Edits to a minibinder against a DUF2171 domain-containing protein

The target is a DUF2171 domain-containing protein from a Candidatus Aminicenantes bacterium.

Target sequence: MNKETLKKGTRIFYGGDMANDEGFGTITSQQTDKFGDFLTIKMDDGREFKSLTPALFSEEYLGHGGTRWVTKEAWEIFRKKTFARFIESAKATK

Starting binder: SLLARVRRAFSGAELEEAAQDAFYRFLLTLARKGIAHPGEDEDGRFVLEIPADSSGGERVRKRAELKRLLEEAAEFAAYEELREALRLYIEKHF

The predicted pose of the binder on its target:
Amino acid sequence: MNKETLKKGTRIFYGGDMANDEGFGTITSQQTDKFGDFLTIKMDDGREFKSLTPALFSEEYLGHGGTRWVTKEAWEIFRKKTFARFIESAKATK
Amino acid sequence: SLLARVRRAFSGAELEEAAQDAFYRFLLTLARKGIAHPGEDEDGRFVLEIPADSSGGERVRKRAELKRLLEEAAEFAAYEELREALRLYIEKHF
Repeated sequence: MNKETLKKGTRIFYGGDMANDEGFGTITSQQTDKFGDFLTIKMDDGREFKSLTPALFSEEYLGHGGTRWVTKEAWEIFRKKTFARFIESAKATK
Repeated sequence: SLLARVRRAFSGAELEEAAQDAFYRFLLTLARKGIAHPGEDEDGRFVLEIPADSSGGERVRKRAELKRLLEEAAEFAAYEELREALRLYIEKHF
């Protein structure tokens, strides 16, 4: 994911894992040092994730494998497409 | 109680955007628990796939659990088009 897309104020969705619940948050800082770009994210529920890299973010979230971090915008697109696709597929004759 | 969570989420989702959210979060839960994740059949249609690295015994258990969760969602889904799609999916795949 491009670091300019992941700027301060960007809303995000975190898909969670076995130890951490999913939820929405906001990028509160993007810092660059000699080791690369790093993000801090404050979740709406109060959790804070520091030292995240842009590589952890995906433009598409597939629900498994890969990264579990997406922008809220990408999440909304995927959510709507998946719902429509499920409805269409379920109604298809077979 | 995962079944209770599914029932509460789907029964509370009366409008399309809420139904899209409930369905997406349901998919996330299935993937996080390793039960099933989105995939495609040979015609490009939406299916839920049990992870390929599951043993034969695990696949039997996960298939039964997936069926139970889908049935709970179908029984209690407040949004009619989603409820019908869930029922059709269950009939087609189980």

Structures and outcomes alike are computer predictions, with nothing measured in a lab.

What happens when the first step makes the binder edits Y24->I, G44->R and A85->Y? Binding is predicted to weaken, so the starting design remains the current lead. In the binder's second helix, I24 keeps the tyrosine's contacts with target W75 and F78 and adds T82, but loses F13, Y61 and R79. R44 gives up a backbone hydrogen bond to target R85, and Y85 loses target I87. The whole pose shifts, making blame hard to assign.

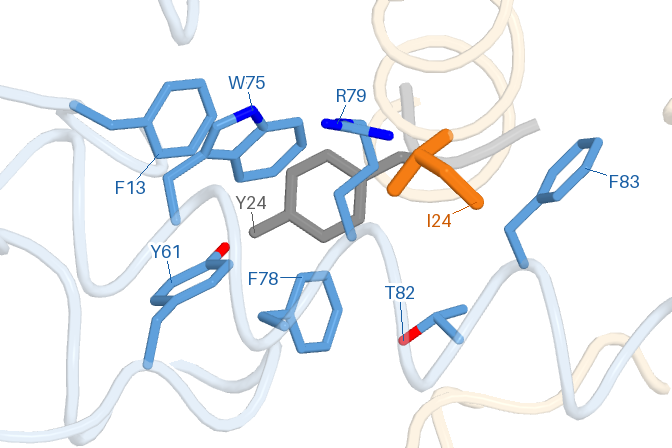
Binder edit Y24->I near target F13, Y61, W75, F78 and R79, with the old side chain gray, the new one orange and target residues blue. Throughout, dashed lines are the polar contacts of just the one model drawn; a bond that most other predictions lack is treated as absent in the text.

How do A18->E and A31->E, both in the second helix, affect the current lead? They are expected to reduce affinity and are set aside. Position 18 makes no stable contact either way. E31 trades the alanine's contact with target G63 for packing on H64, a hydrogen bond to the G65 backbone and a salt bridge with R68. Meanwhile binder L28 leaves target F13 and Y61, and that lost aromatic packing may outweigh the polar gains.

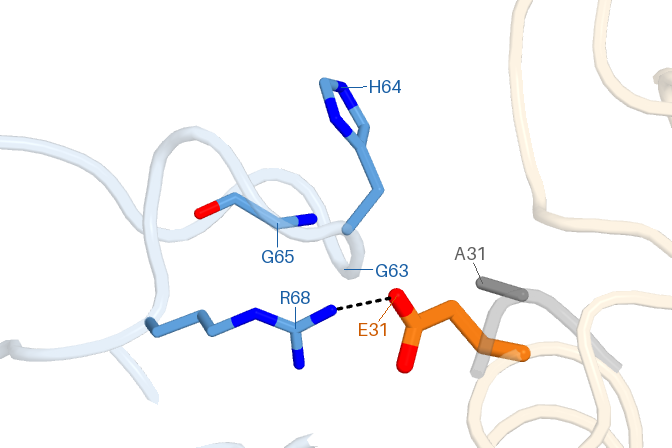
A31->E beside target G63, H64, G65 and R68.

What about Y24->V, T29->V and A31->E together? This is a better predicted binder, and it becomes the current lead. The compact V24 fits against target W75, F78, R79 and T82, releasing F13 and Y61. Binder L28 gains target W75, and binder Q20 forms a hydrogen bond to target R79. V29 only grazes target E22, as E31 does G63 and H64. The smaller residue at 24 may let the helix settle better, though no edit is tested alone.

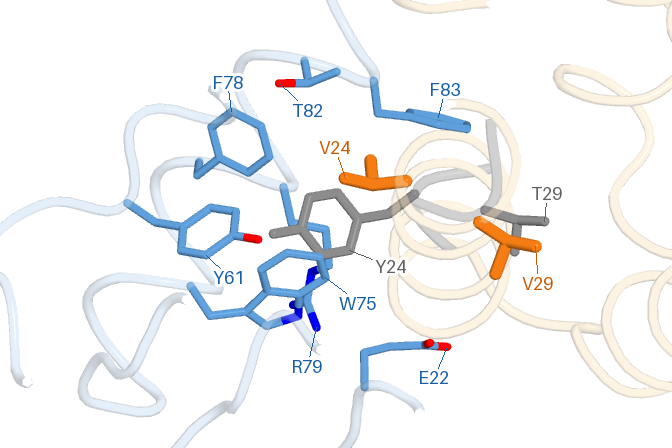
Y24->V and T29->V with target E22, W75, F78, R79 and T82.

How does the current lead respond to L28->Y, R45->Y and L82->Y? It is predicted to bind more weakly, and the edits are dropped. L28 lies against target F13, E22, Y61 and W75, whereas tyrosine keeps only E22 and reaches H64, perhaps because it is too large for that aromatic cluster. Y45, in the second strand, adds target A92 and K94, and Y82, in the fourth helix, keeps target F83 and F86. Position 28 is thus the likeliest source of the loss.

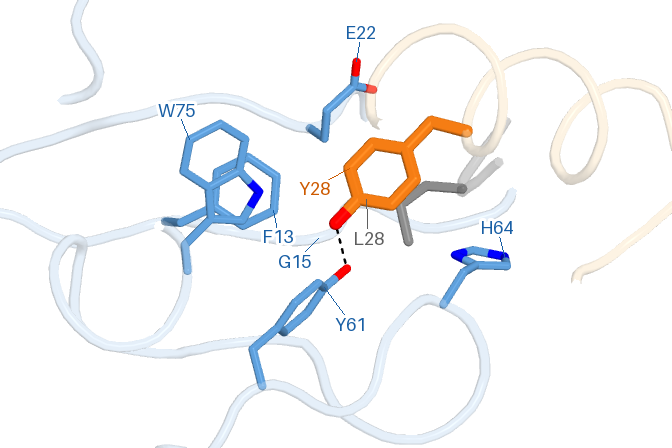
L28->Y among target F13, E22, Y61, H64 and W75.

What follows from Q20->A, F23->I and E81->W? The result is a far poorer predicted binder and is discarded. No reliable pose emerges, so only the old contacts can be read. Q20 lies along target R79, K80 and F83, F23 meets target F83 and F86, and E81 pairs with target K91. Shrinking the first two and uncharging the third plausibly undermines several holds on the target's helix at once.

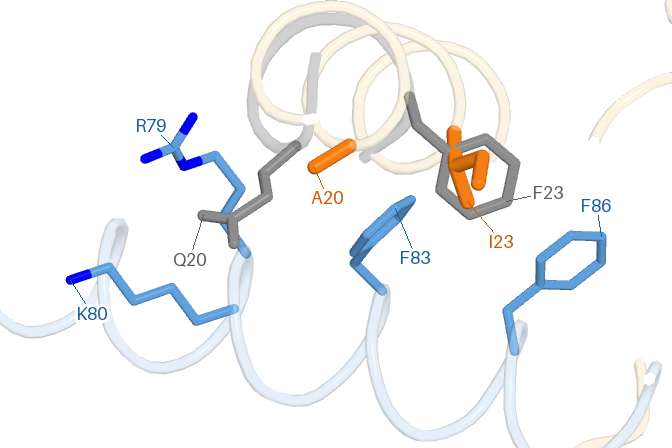
Q20->A and F23->I near target R79, K80, F83 and F86.

Where does a step with R5->Y, R45->Q and L82->W lead? Affinity is expected to fall, leaving the current lead in place. Position 5, in the first helix, hardly reaches the target with either residue. Q45 adds a hydrogen bond to target S89, and W82 meets target F83 and F86 just as leucine does. Binder Q20 loses its hydrogen bond to target R79, but binder E31 gains one to target H64, so the contacts offer no clear explanation.

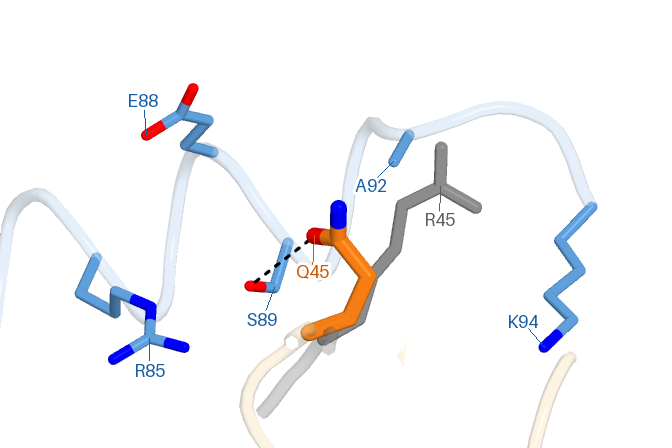
R45->Q near target R85, S89, A92 and K94.

What do F23->L and V29->L do? They are predicted to weaken binding and are not kept. L23 still meets target F83 and F86 and adds T82, although it cannot offer ring-to-ring packing. L29 has no lasting contact, and binder R32 loses a hydrogen bond to the backbone of target D17. Either a poorer fit at 23 or the disturbance farther along the helix could be responsible.

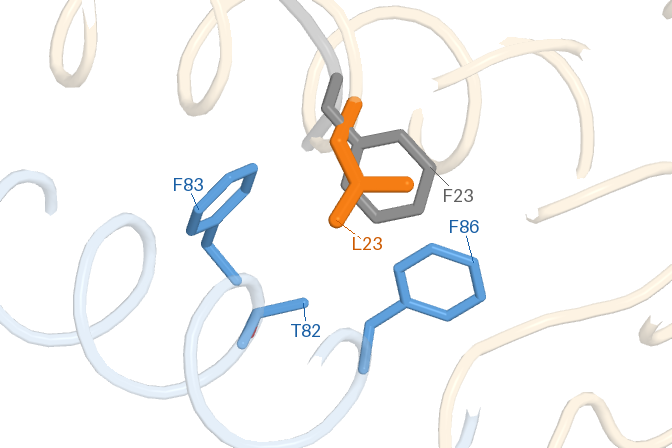
F23->L against target T82, F83 and F86.

And D21->E with G39->A? This pair is expected to enhance affinity, and the variant becomes the current lead. In the second helix, E21 keeps the aspartate's packing on target F24 and R79, its hydrogen bond to W75 and its salt bridge with R79, and now also packs against W75. A39, in the first strand, loses a backbone hydrogen bond to target R85 and merely brushes it. The glutamate's extra methylene therefore looks the likelier benefit, although the edits are not separated.

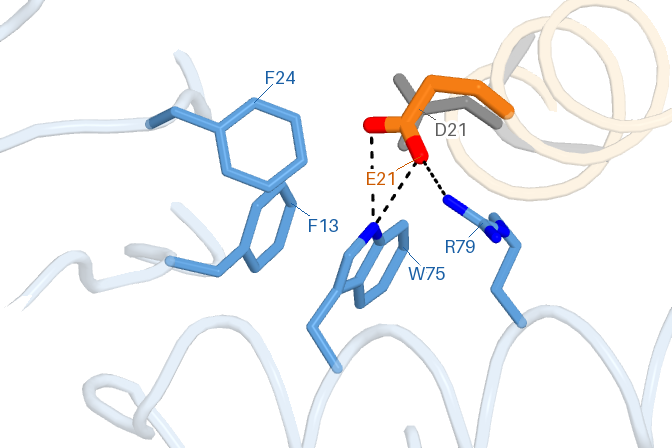
D21->E with target F13, F24, W75 and R79.

How does the design fare with E21->D, A39->G and A85->G? It is predicted to bind much more weakly, so the current lead stands. D21 now only skims target W75 and R79, and G39 makes no regular contact. In the fourth helix, G85 lacks the methyl group that rests on target F86 and I87, and glycine also tends to destabilize helices. Since the other edits simply restore the previous lead, G85 may explain why D21 engages less well than it does there.

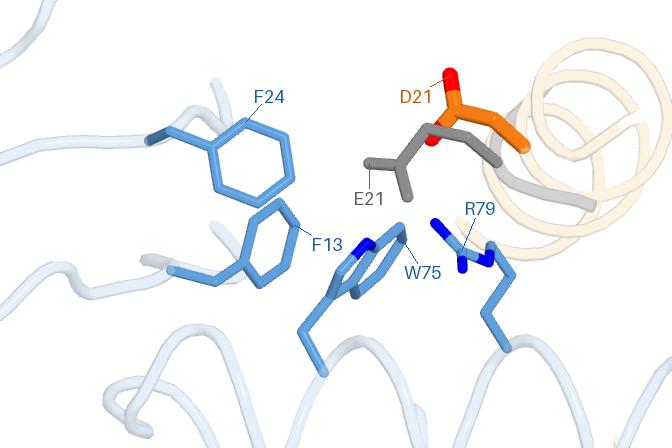
E21->D near target F13, F24, W75 and R79.

What is the effect of pairing E21->D with V24->Y? A large drop in affinity is predicted, and neither edit is retained. Y24 regains target F13 and Y61, even hydrogen bonding to Y61, but D21 scarcely reaches target W75 and R79. Binder Q20 loses its hydrogen bond to target R79, and binder R25 loses target E22 and W75. A bulky residue can apparently gain contacts of its own while its neighbors lose theirs, though the shorter acid may share the blame.

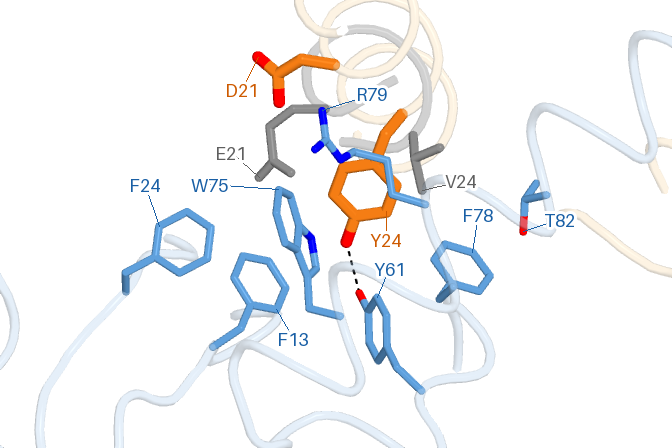
V24->Y and E21->D among target F13, F24, Y61, W75, F78 and R79.

What comes of E17->R, Q20->T and F46->H? Predicted binding weakens sharply, no dependable pose is found, and the variant is dropped. In the current lead, E17 sits at the edge of target R79, where an arginine could be repelled. Threonine may be too short to replace Q20's hydrogen bond to that same residue. Histidine is more polar than F46, which rests on target R85 and F86 from the second strand. Any of these could matter.

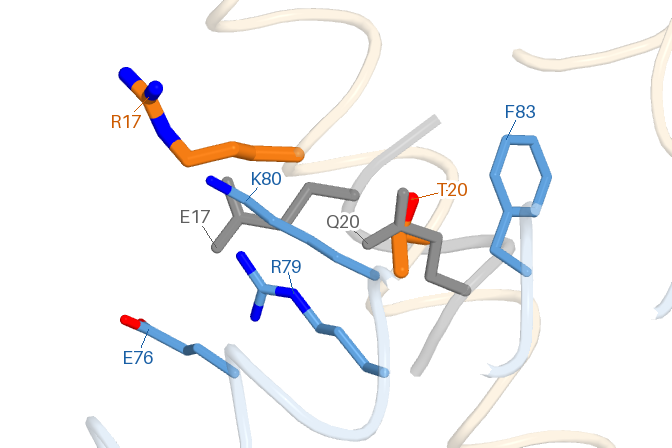
Q20->T and E17->R near target E76, R79, K80 and F83.

How do R32->M and R45->E compare with the current lead? They give a much poorer predicted binder and are rejected. R32, in the second helix, lies on target D17 and M18 and forms salt bridges with target D21 and E22. Neutral methionine makes only glancing contact with that acidic loop. E45 removes a positive charge near target K94, which might be helpful, but loses target A92. The missing salt bridges seem the more probable cause.

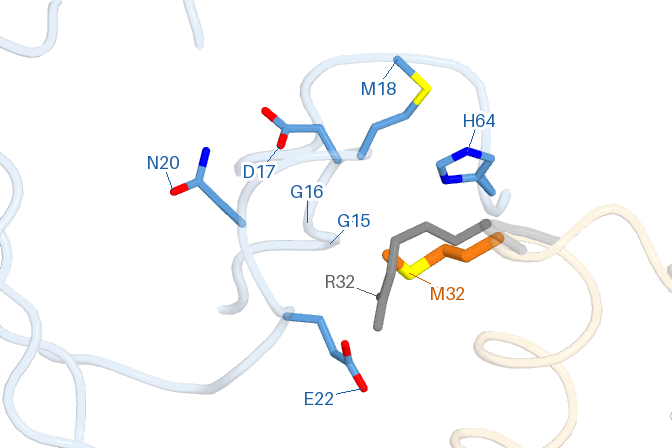
R32->M beside target G15, D17, M18 and E22.

What if a step combines E21->D, V29->T and E31->A? Affinity is expected to drop steeply, and the current lead is unchanged. D21 again all but loses target W75 and R79. T29 makes no consistent contact, A31 gives up target H64, and binder L28 slips off target E22. A39 is still present, so it evidently does not make up for these reversions.

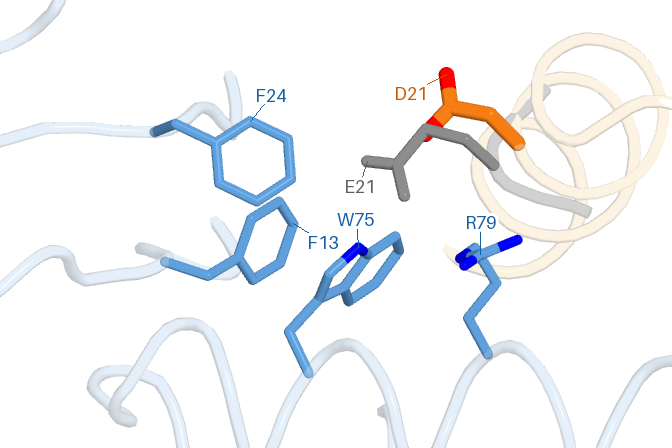
E21->D facing target F13, F24, W75 and R79.

What do E21->G, V24->F and R32->Y bring? The variant is predicted to bind far more weakly and goes no further. G21 has no side chain to hold target F24, W75 and R79. Y32 still rests on target D17 and M18 but cannot form the arginine's salt bridges. F24 on the binder keeps the valine's contacts and adds target F83, which apparently does not offset the losses on either side.

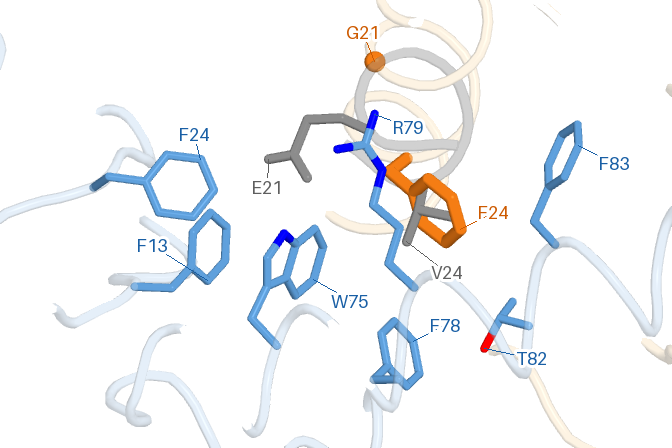
V24->F and E21->G with target F24, W75, F78, R79 and F83.

How does the binder take F23->R and L28->I? These edits are predicted to weaken binding greatly, yield no trustworthy pose and are abandoned. Arginine would put a charge where F23 meets target F83 and F86, a poor match for two nonpolar rings. Isoleucine keeps position 28 hydrophobic for target F13, Y61 and W75, so the arginine is the stronger suspect.

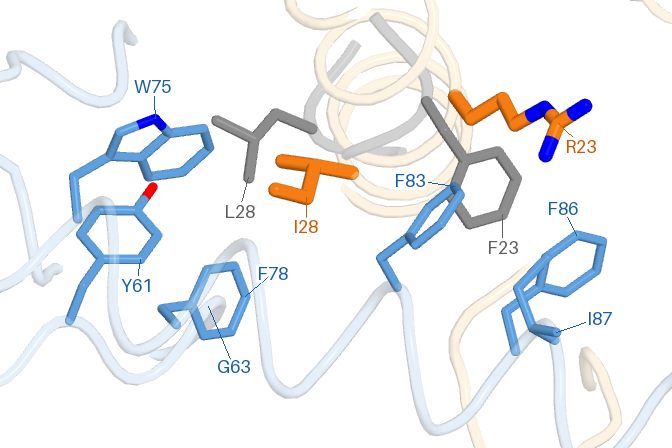
L28->I and F23->R laid onto the earlier design's pose, near target Y61, W75, F78, F83 and F86.

What about A19->K, F23->H and V24->Y? This too is a far poorer predicted binder, without a convincing pose, and the current lead stays. Lysine brings charge to the fringe of target F83, histidine adds polarity against target F83 and F86, and tyrosine adds bulk where valine fits target W75 and F78. These are plausible costs, but their shares are unknown.

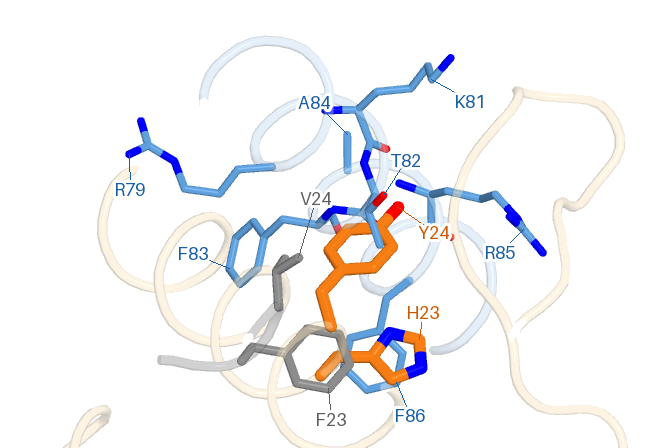
V24->Y and F23->H laid onto the earlier design's pose, near target R79, T82, F83 and F86.

What results from F23->M, L28->I and D41->E? Predicted binding is essentially unchanged, and the current lead is retained. Flexible, nonpolar M23 keeps target F83 and F86, while I28 keeps all the leucine's partners, supporting the earlier suspicion of R23. Position 41, in the first strand, has no stable contact either way. Binder E21 loses its hydrogen bond to target W75 and its salt bridge with R79, hinting that its packing matters more than those bonds.

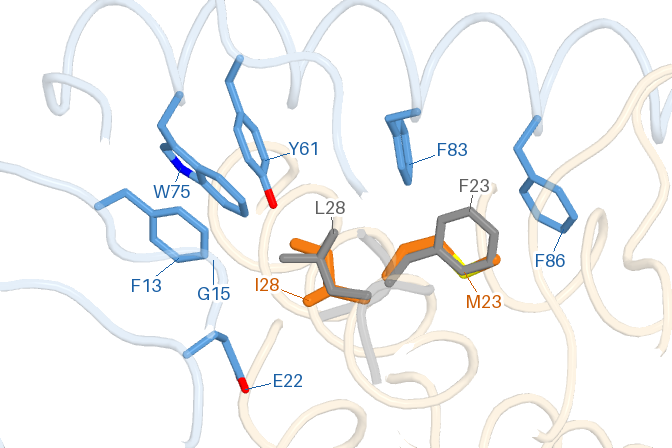
L28->I and F23->M with target F13, E22, Y61, W75, F83 and F86.

How do A19->T, Q20->E and E31->A play out? They are expected to reduce affinity substantially and are not adopted. Locally little looks amiss: T19 rests on target F83, E20 forms a salt bridge with target R79, and A31 still meets target H64. However, binder E21 loses its packing on target F24 and W75, along with the hydrogen bond to W75. Adjacent glutamates may compete for R79, drawing E21 out of place.

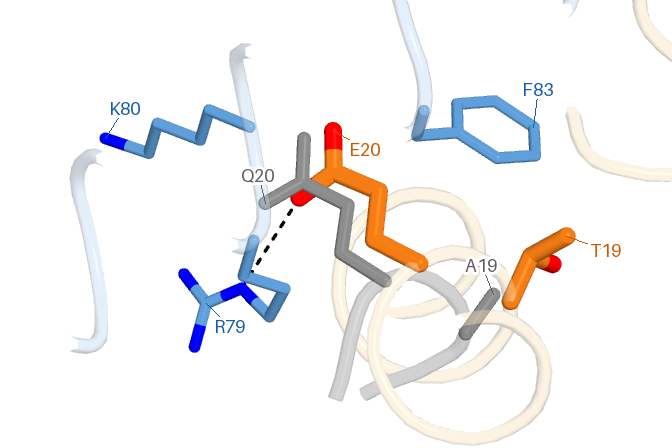
Q20->E and A19->T beside target R79, K80 and F83.

What happens with E17->F, E31->H and L82->V? Binding is predicted to be much weaker, with no credible pose, so the edits are left out. F17 removes an acid near target R79, H31 replaces the glutamate lying on target H64, and valine may be too short to reach target F83 and F86 as L82 does. Without new contacts to inspect, the cause remains open.

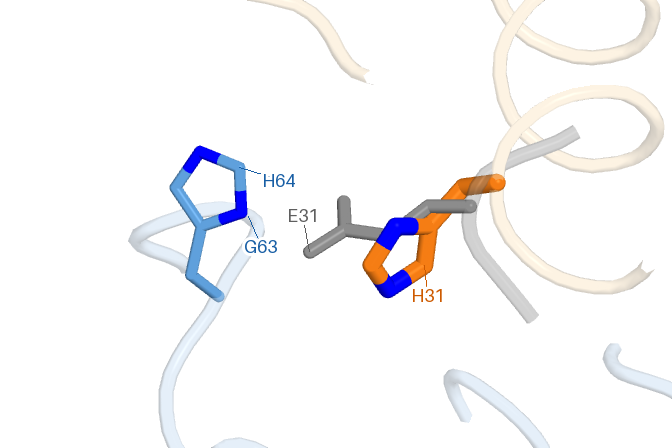
E31->H laid onto the earlier design's pose, next to target G63 and H64.

The best design overall carries D21->E, Y24->V, T29->V, A31->E and G39->A. It is predicted to bind far more tightly than the start, with a confidently modelled interface.

Final binder: SLLARVRRAFSGAELEEAAQEAFVRFLLVLERKGIAHPAEDEDGRFVLEIPADSSGGERVRKRAELKRLLEEAAEFAAYEELREALRLYIEKHF

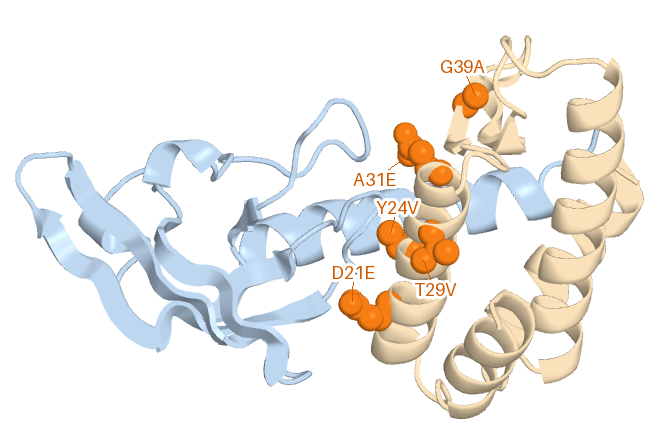
The whole final complex, with the target pale blue, the binder pale orange and side chains that differ from the start as orange spheres.

What does this target want from a binder? Bearing in mind that every step combines edits, the predictions favor nonpolar cover for target F83, F86 and I87, supplied by binder F23, F46, L82, A85 and their neighbors. Methionine appears tolerable at 23, while every variant with leucine, isoleucine, histidine or arginine there fares worse. At the target's other aromatic patch, around F13, Y61, W75 and F78, they favor modest aliphatic side chains: valine at binder position 24 and leucine or isoleucine at 28.

Around these patches, the predictions favor glutamine at binder position 20 for target R79, and glutamate at 21, long enough to pack on target F24 and W75. Binder R32 suits the acidic loop holding target D21 and E22, and binder E81 complements target K91. The case for binder V29, E31 and A39 is less clear. The changes to avoid, on this computed evidence, are shortening 21, placing an acid at 20 beside it, putting aromatic bulk at 24 or 28, making 23 polar, neutralizing 32 and using glycine at 85.